The target is a nucleotide-binding universal stress protein of the UspA family, from Rhodospirillales.

Target sequence: MPQDRVFLVVVDDSPEKAVALRYACLRVRKSGGRVALLRITEPPEMQEWAGIAALMQEERRQEAEQLLSALAAEVEEMTGALPLQLIREGDPVEEVLEVLAEDPRISILVLATATEGGPGPLTTALTGRHAGALRCPITLVPGGMTDAELDRVT

Starting minibinder sequence: MRFRPSDLPDGVVLEMFRNEDGVSFILRNADGNEFFFYSPADTFEDALDELADHIDDYIEYLRSR

Predicted complex (target, then binder):
Amino acid sequence: MPQDRVFLVVVDDSPEKAVALRYACLRVRKSGGRVALLRITEPPEMQEWAGIAALMQEERRQEAEQLLSALAAEVEEMTGALPLQLIREGDPVEEVLEVLAEDPRISILVLATATEGGPGPLTTALTGRHAGALRCPITLVPGGMTDAELDRVT
Amino acid sequence: MRFRPSDLPDGVVLEMFRNEDGVSFILRNADGNEFFFYSPADTFEDALDELADHIDDYIEYLRSR
Repeated sequence: MPQDRVFLVVVDDSPEKAVALRYACLRVRKSGGRVALLRITEPPEMQEWAGIAALMQEERRQEAEQLLSALAAEVEEMTGALPLQLIREGDPVEEVLEVLAEDPRISILVLATATEGGPGPLTTALTGRHAGALRCPITLVPGGMTDAELDRVT
Repeated sequence: MRFRPSDLPDGVVLEMFRNEDGVSFILRNADGNEFFFYSPADTFEDALDELADHIDDYIEYLRSR
């Protein structure tokens, strides 16, 4: 059975996520495999009324579905295949770790770094104690890389 | 932790993965250079700090090519 590599990209609201996504798509186009997109929605903060929380959760989920559908079209255009599309609710670090543990298809995590200051919260957490048990390779792509640089490094 | 993404030269992709006894790093730039670094540390965080201590060696390697 062929072991196609699956590149997991976390889709957040940062501008550098596009760099991580493009890196993963180029790797897949040139070397095969699949992209997996993961959107993590934050749960509503404590609310006095449970009905409002349910409405907010559903709206966040529908927004995530629309975002992933649009990105999936881009991924299919670049790679020739639809990506896996995953939506989770919770803490971003915990959900990434759970996805990696639960889905054996995912073989590589791709993160883009910010161009400013220290590492972002996700990068910090995944390279710290929580990531000590990870068996999955992690790729850090500088968020300032140009399309031309990405094409040459892939 | 001491490591910061800005410690890497522009245009360098970092891959890191656990081996049996530690953490391996591969640094790739757009010119096709690859640099390998190994740390016996137990966590990615500790291994990244060791990498940060040796970033100047990587920069010198790029200059010497």

All structures and outcomes here are computed: each verdict comes from a predicted interface, not from an experiment.

## Candidate 1: Leu14→Tyr + Asn29→Phe + Phe44→Trp

In the starting binder, the first baseline, strand residue Leu14 packs against target Leu140 and shares a backbone hydrogen bond with it. Asn29 grazes target Val153, and helix residue Phe44 rests on target Thr127 and Ile138. The candidate ranks far worse, and the model cannot place it with confidence. Three larger aromatic side chains may overcrowd the interface, though none can be singled out.

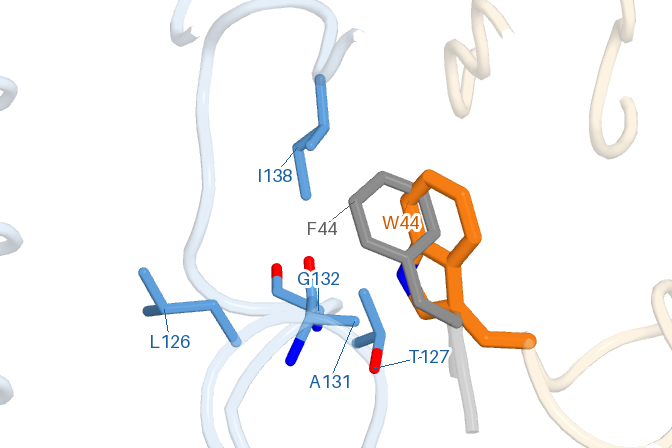
Phe44→Trp near target Thr127 and Ile138, with the old side chain gray, the new one orange and target residues blue. The close-ups each come from a single predicted structure, whose polar contacts are dashed; the text counts only contacts that most of the models share.

## Candidate 2: Pro5→Tyr + Gly11→Trp + Leu14→Trp

Binder loop residue Pro5 lies against target Thr113, Gly118 and Pro119, Gly11 skims target Met145 and Glu149, and Leu14 pairs with target Leu140. The modelled interaction gets weaker. Tyr5 packs on target Pro119, Thr127 and Leu140 and hydrogen bonds to Thr127, Trp11 makes only glancing contact, and Trp14 preserves the pairing. Binder Phe44 loses target Ile138 and Glu45 loses its backbone bond to target Thr127, suggesting that the added bulk displaces the helix.

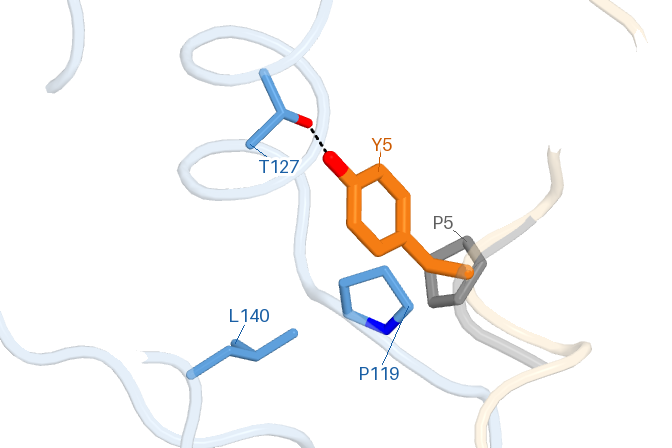
Pro5→Tyr with target Pro119, Thr127 and Leu140, the old binder laid onto the new pose.

## Candidate 3: Met1→Gln + Val13→Tyr

Binder Met1 touches target Pro119, while Val13, on the first strand, nestles among target Tyr23, Val141, Met145 and Val153. By the model, this variant is far less likely to bind, and no reliable pose emerges. A pocket that suits valine plausibly lacks room for tyrosine, although a contribution from Gln1 cannot be excluded.

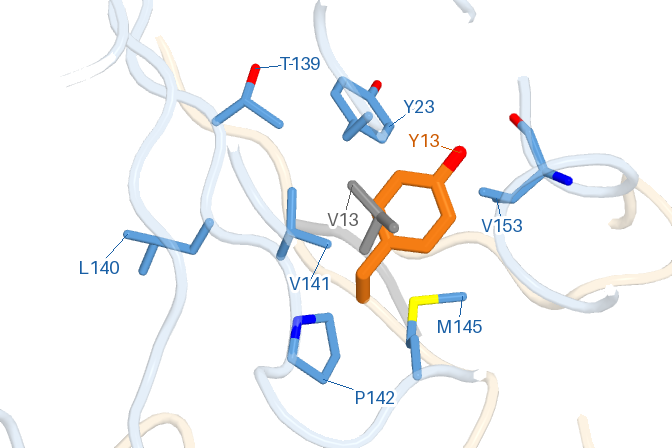
Val13→Tyr among target Tyr23, Val141, Met145 and Val153, the variant laid onto the earlier design's pose.

## Candidate 4: Arg28→Leu + Phe44→Tyr

On the binder's second strand, Arg28 packs against target Val153 near the like charge of target Arg27. Phe44 contacts target Thr127 and Ile138. The pair scores below the baseline. Leu28 removes the like charge but hardly reaches Val153. Tyr44 lies against target Ala131, Leu134 and Ile138 and hydrogen bonds to the Cys136 backbone, while binder Glu45 loses its bond to Thr127. Reduced packing at position 28 may outweigh the new bond, but the two effects are not separated.

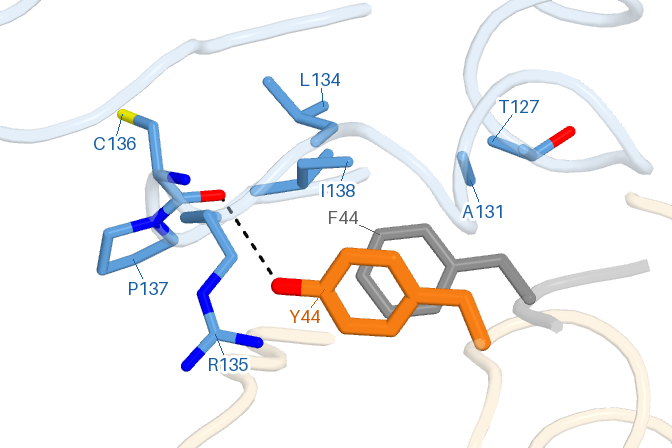
Phe44→Tyr with target Thr127, Ala131, Leu134, Cys136 and Ile138.

## Candidate 5: Leu14→Met

Binder Leu14 meets target Leu140 through both backbone and side chain. With methionine, the modelled interaction gets stronger, and this becomes the baseline. Met14 keeps both contacts while its surroundings shift: binder Leu8 reaches Leu140, Phe44 moves from target Thr127 to Leu134, and Arg18 bonds to the Leu134 backbone. Binder Met16 leaves Leu140, and the Glu45 bond to Thr127 goes. The gain may therefore come from a resettling of neighbouring residues.

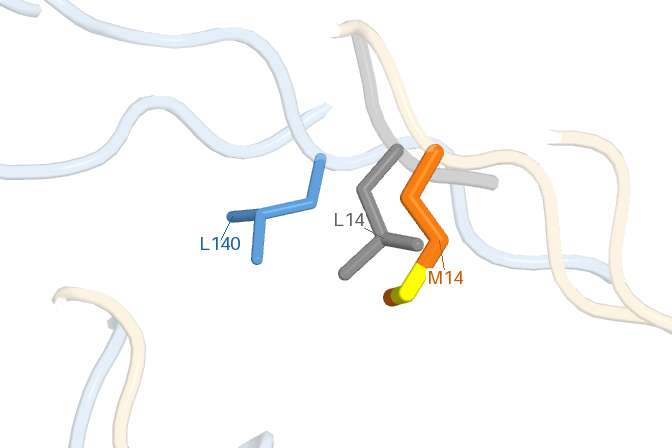
Leu14→Met beside target Leu140.

## Candidate 6: Glu15→His

In the new baseline, binder strand residue Glu15 forms a salt bridge with target Arg27, hydrogen bonds to Tyr23 and packs on Thr139. The ranking is essentially unchanged, and the mutation is not kept. His15 gives up Arg27 and Tyr23 but hydrogen bonds to Thr139 and still packs there. The exchange appears roughly even, implying that the salt bridge is replaceable.

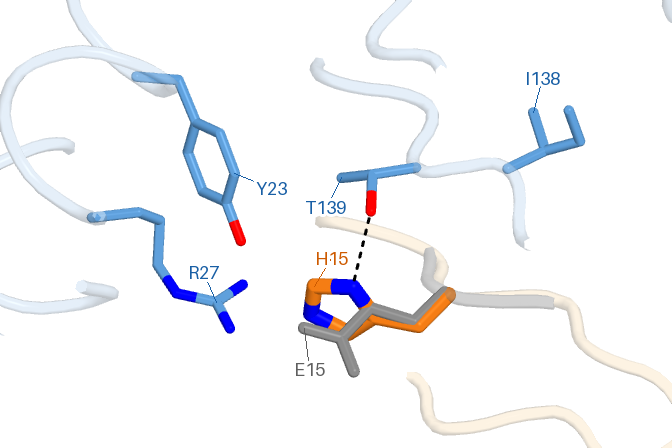
Glu15→His with target Tyr23, Arg27 and Thr139.

## Candidate 7: Met16→Leu

Binder Met16 continues the strand pairing, with a backbone hydrogen bond and side-chain packing to target Ile138. The leucine variant is expected to be a much weaker binder. Both contacts survive, and elsewhere binder Ala30 loses target Glu149 while Asp10 gains target Gly144, which hardly explains so large a drop. Branched leucine may fit less well than the longer, flexible methionine.

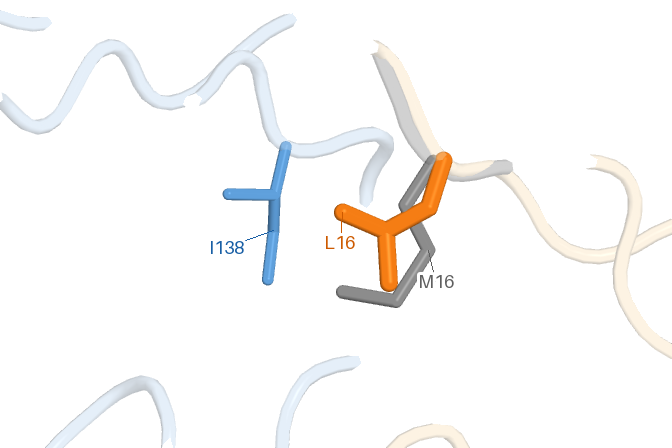
Met16→Leu beside target Ile138.

## Candidate 8: Ser6→Glu

Ser6, in the binder's N-terminal loop, has no persistent contact with the target. The candidate scores level with the baseline and is set aside. Glu6 reaches target Pro119, but this peripheral contact seems to add little on its own.

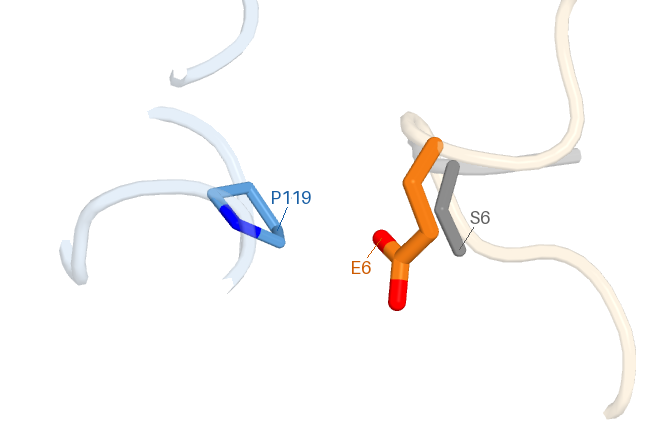
Ser6→Glu near target Pro119.

## Candidate 9: Pro5→Thr + Gly11→Ile

Binder Pro5 now packs on target Thr113 and Thr123, and Gly11 brushes target Pro142 and Met145. Together the mutations rank far worse. Thr5 contacts Thr113 and Pro119, Ile11 only grazes target Glu149, and binder Arg18 loses its bond to target Leu134. Proline restricts a backbone and glycine permits unusual turns, so replacing both may disturb the loop's shape.

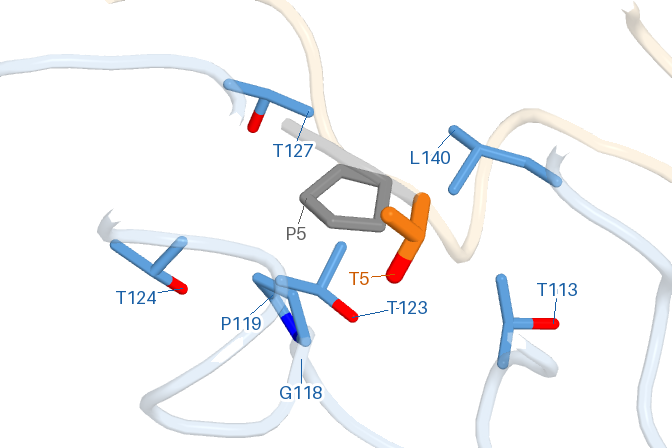
Pro5→Thr with target Thr113, Pro119 and Thr123.

## Candidate 10: Arg28→Lys + Asn29→Phe + Glu45→Asp

Binder Arg28 here hydrogen bonds to target Tyr23 and the Val153 backbone, besides packing on Val153. Asn29 skims Val153, and helix residue Glu45 lies against target Gly128, Arg129 and Ala131. The modelled interaction gets much weaker. Lys28 loses both hydrogen bonds yet remains near target Arg27, Phe29 gains nothing, and the shorter Asp45 scarcely reaches target Thr127. Binder Met14 and Met16 also lose their packing, and Glu15 its salt bridge, suggesting that the combination loosens the central strand.

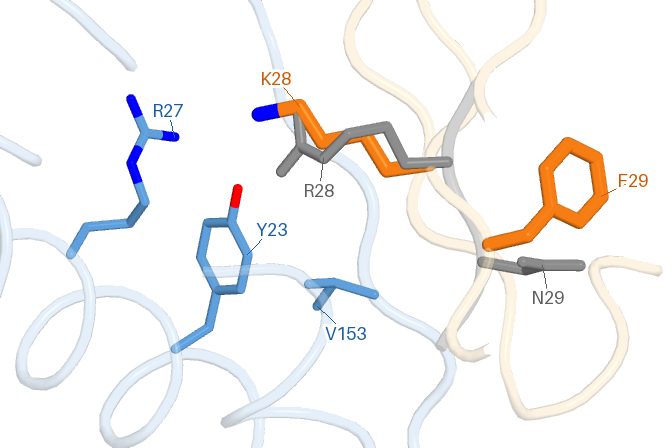
Arg28→Lys + Asn29→Phe with target Tyr23, Arg27 and Val153.

## Candidate 11: Ser6→Glu + Glu15→His

Binder Ser6 lacks a steady partner, while Glu15 engages target Tyr23, Arg27 and Thr139. The combination scores above the baseline and replaces it, although each mutation was neutral alone. Glu6 lightly touches target Pro119, and His15 hydrogen bonds to Thr139. These contacts do not explain the gain, but moving a negative charge from strand to loop preserves the binder's net charge, which may matter.

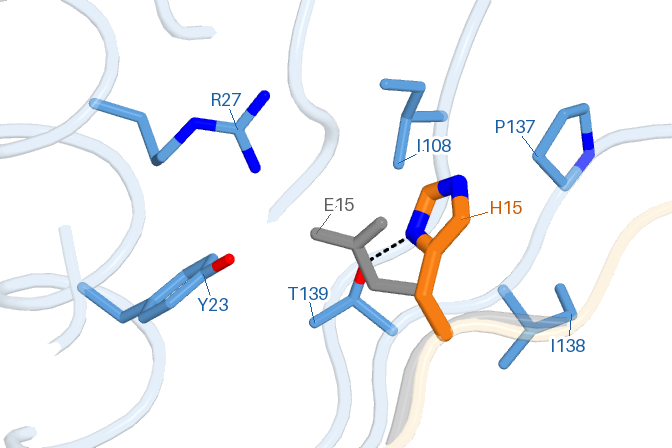
Glu15→His with target Tyr23, Arg27 and Thr139.

## Candidate 12: Met14→Val + Phe44→Tyr + Tyr61→Phe

Binder Met14 pairs with and packs on target Leu140, Phe44 sits against target Ala131, Leu134 and Ile138, and helix residue Tyr61 has no lasting target contact. This candidate ranks better, and all three mutations enter the baseline. Val14 retains only the backbone bond, binder Met16 regains Leu140, and Glu45 recovers its bond to target Thr127. Tyr44 packs on Leu134 and Ile138 and bonds to the target Cys136 backbone, while Phe61 stays clear of the interface.

Valine's preference for strands and tyrosine's hydroxyl could both help, but neither is isolated. Tyr44 made the same bond in the lower-ranking candidate 4, so that bond alone does not ensure a gain.

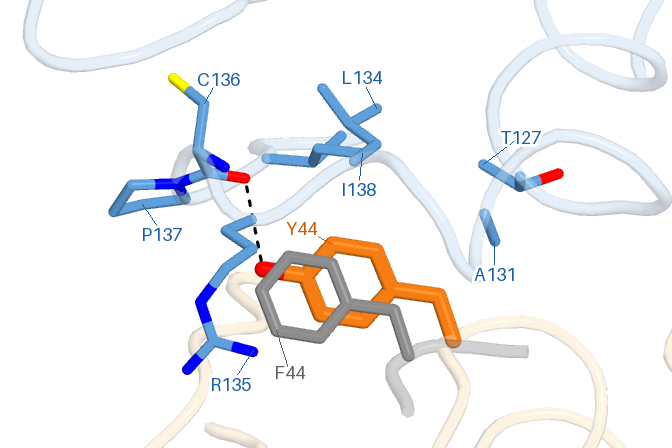
Phe44→Tyr with target Leu134, Cys136 and Ile138.

## Candidate 13: Arg4→Asp + Pro5→Glu + Leu48→Trp

Binder Arg4 grazes target Gly118, Pro5 rests on target Thr113 and Pro119, and helix residue Leu48 packs against target Thr127. The model finds the variant less likely to bind. Asp4 has no steady contact, Glu5 keeps proline's partners, and Trp48 packs on target Leu140 instead of Thr127. Binder Glu45 loses its backbone bond, so the large ring may shift the helix, though the more acidic loop could also contribute.

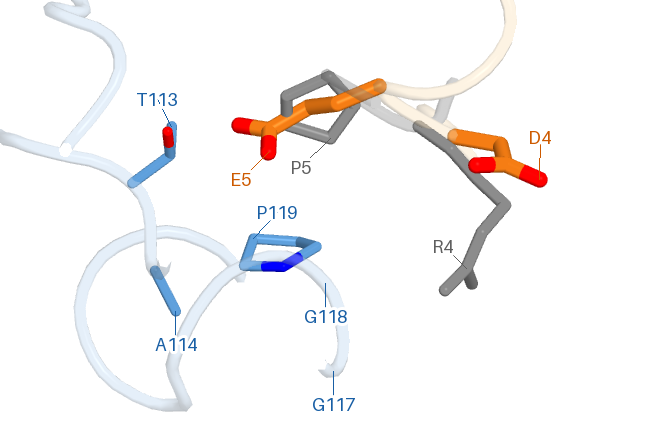
Arg4→Asp + Pro5→Glu with target Thr113, Gly118 and Pro119.

## Candidate 14: Arg18→Asn + Glu45→Gln

Binder strand residue Arg18 packs against target Arg135 despite their like charges. Glu45 bonds to the target Thr127 backbone and touches Gly128. A weaker binder is predicted. Asn18 only brushes target Leu134 and Arg135, and Gln45 keeps Gly128 but loses the bond. Relief of the repulsion apparently fails to repay the loss of arginine's reach, of the acidic group at position 45, or of both.

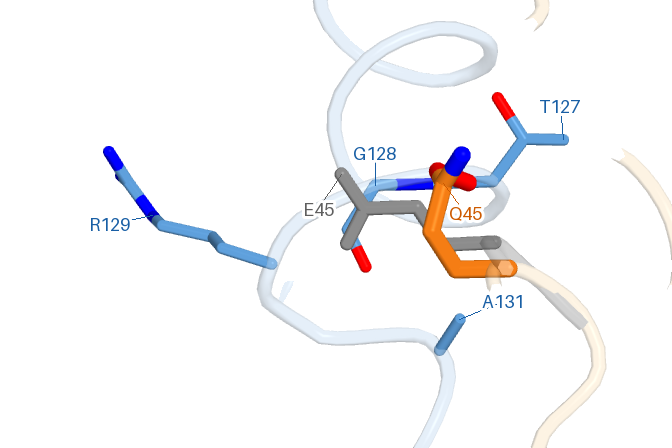
Glu45→Gln with target Thr127, Gly128 and Arg129.

## Candidate 15: Asn19→Asp

Asn19, on the binder's first strand, makes no consistent contact with the target. The candidate ranks about the same, and the baseline stands. Asp19 skims target Arg135 without forming a salt bridge, and binder Arg18 gains a bond to the target Gly132 backbone. The opposite charges probably meet too loosely to matter.

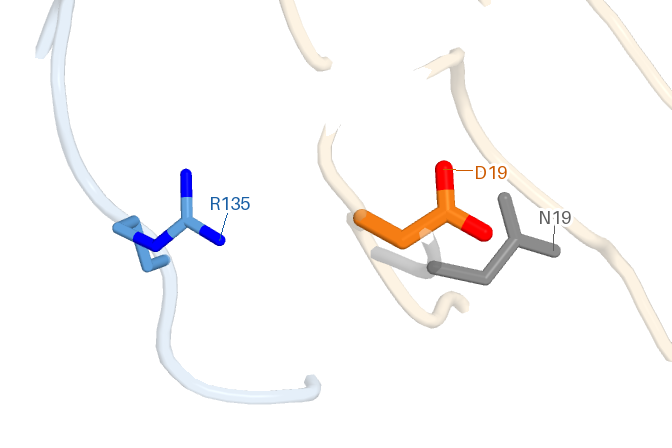
Asn19→Asp near target Arg135.

## Candidate 16: Glu6→His + Phe17→Val

In the baseline, binder Glu6 hydrogen bonds to the target Gly118 backbone, and strand residue Phe17 packs on target Pro137. The pair scores far below it. His6 touches Gly118 and Pro119 without that bond, Val17 still meets Pro137, and binder Arg18 moves from target Arg135 toward Gly132 and Ala133. Aromatic rings stack well on proline, so valine may be a poor substitute, but the lost loop bond could matter too.

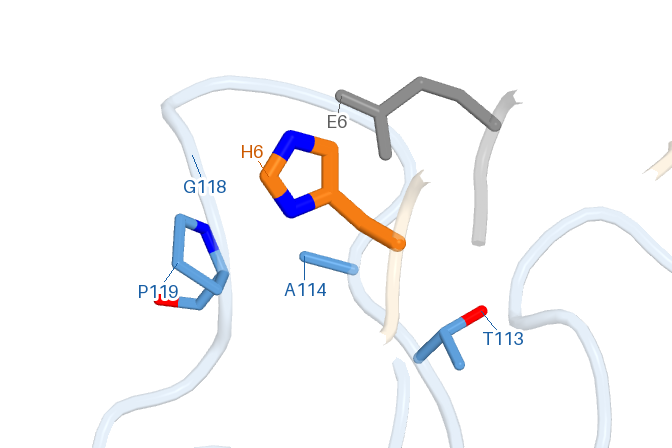
Glu6→His with target Gly118 and Pro119, the old binder laid onto the new pose.

## What the predictions favor

The best design is candidate 12, which ranks far better than the start and has a confidently predicted interface. Its net mutations are Ser6→Glu + Leu14→Val + Glu15→His + Phe44→Tyr + Tyr61→Phe.

Final sequence: MRFRPEDLPDGVVVHMFRNEDGVSFILRNADGNEFFFYSPADTYEDALDELADHIDDYIEFLRSR

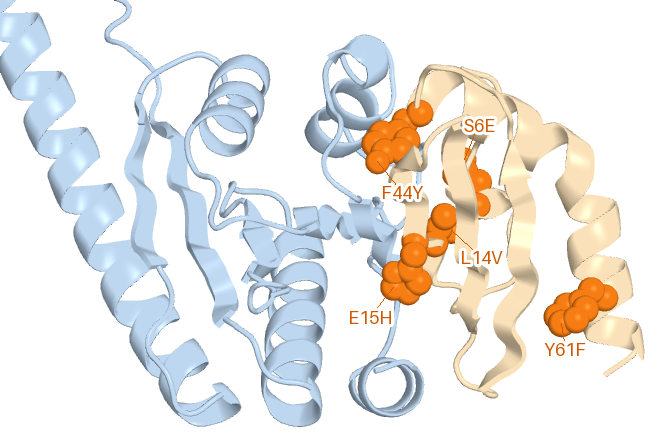
The final complex, with the target pale blue, the binder pale orange and the side chains that differ from the start as orange spheres.

The predictions favor a binder strand paired with target Ile138 to Leu140 through the backbones of positions 14 and 16. Along it, they favor compact Val13 against target Tyr23, Met145 and Val153, valine or methionine at 14, and methionine at 16. Position 15 suits a hydrogen-bonding side chain, with histidine at target Thr139 preferred when Glu6 accompanies it. Phe17 on target Pro137, Arg18 on Arg135 and Arg28 on Val153 appear worth keeping, though each was changed only alongside other residues.

On the binder's helix, the model favors an aromatic residue at 44 against target Leu134 and Ile138, with tyrosine also reaching the Cys136 backbone, and Glu45 and Leu48 beside target Thr127. In the binder's loop, it favors Pro5 and Glu6 against target Thr113, Gly118 and Pro119, with glycine retained at 11.

The clearest single change to avoid is leucine at 16. Combinations that put bulky aromatics at 13, 14, 29 or 48, replace Pro5 or shorten the arginines also rank worse, and an apparent gain in local contacts does not reliably bring stronger predicted binding.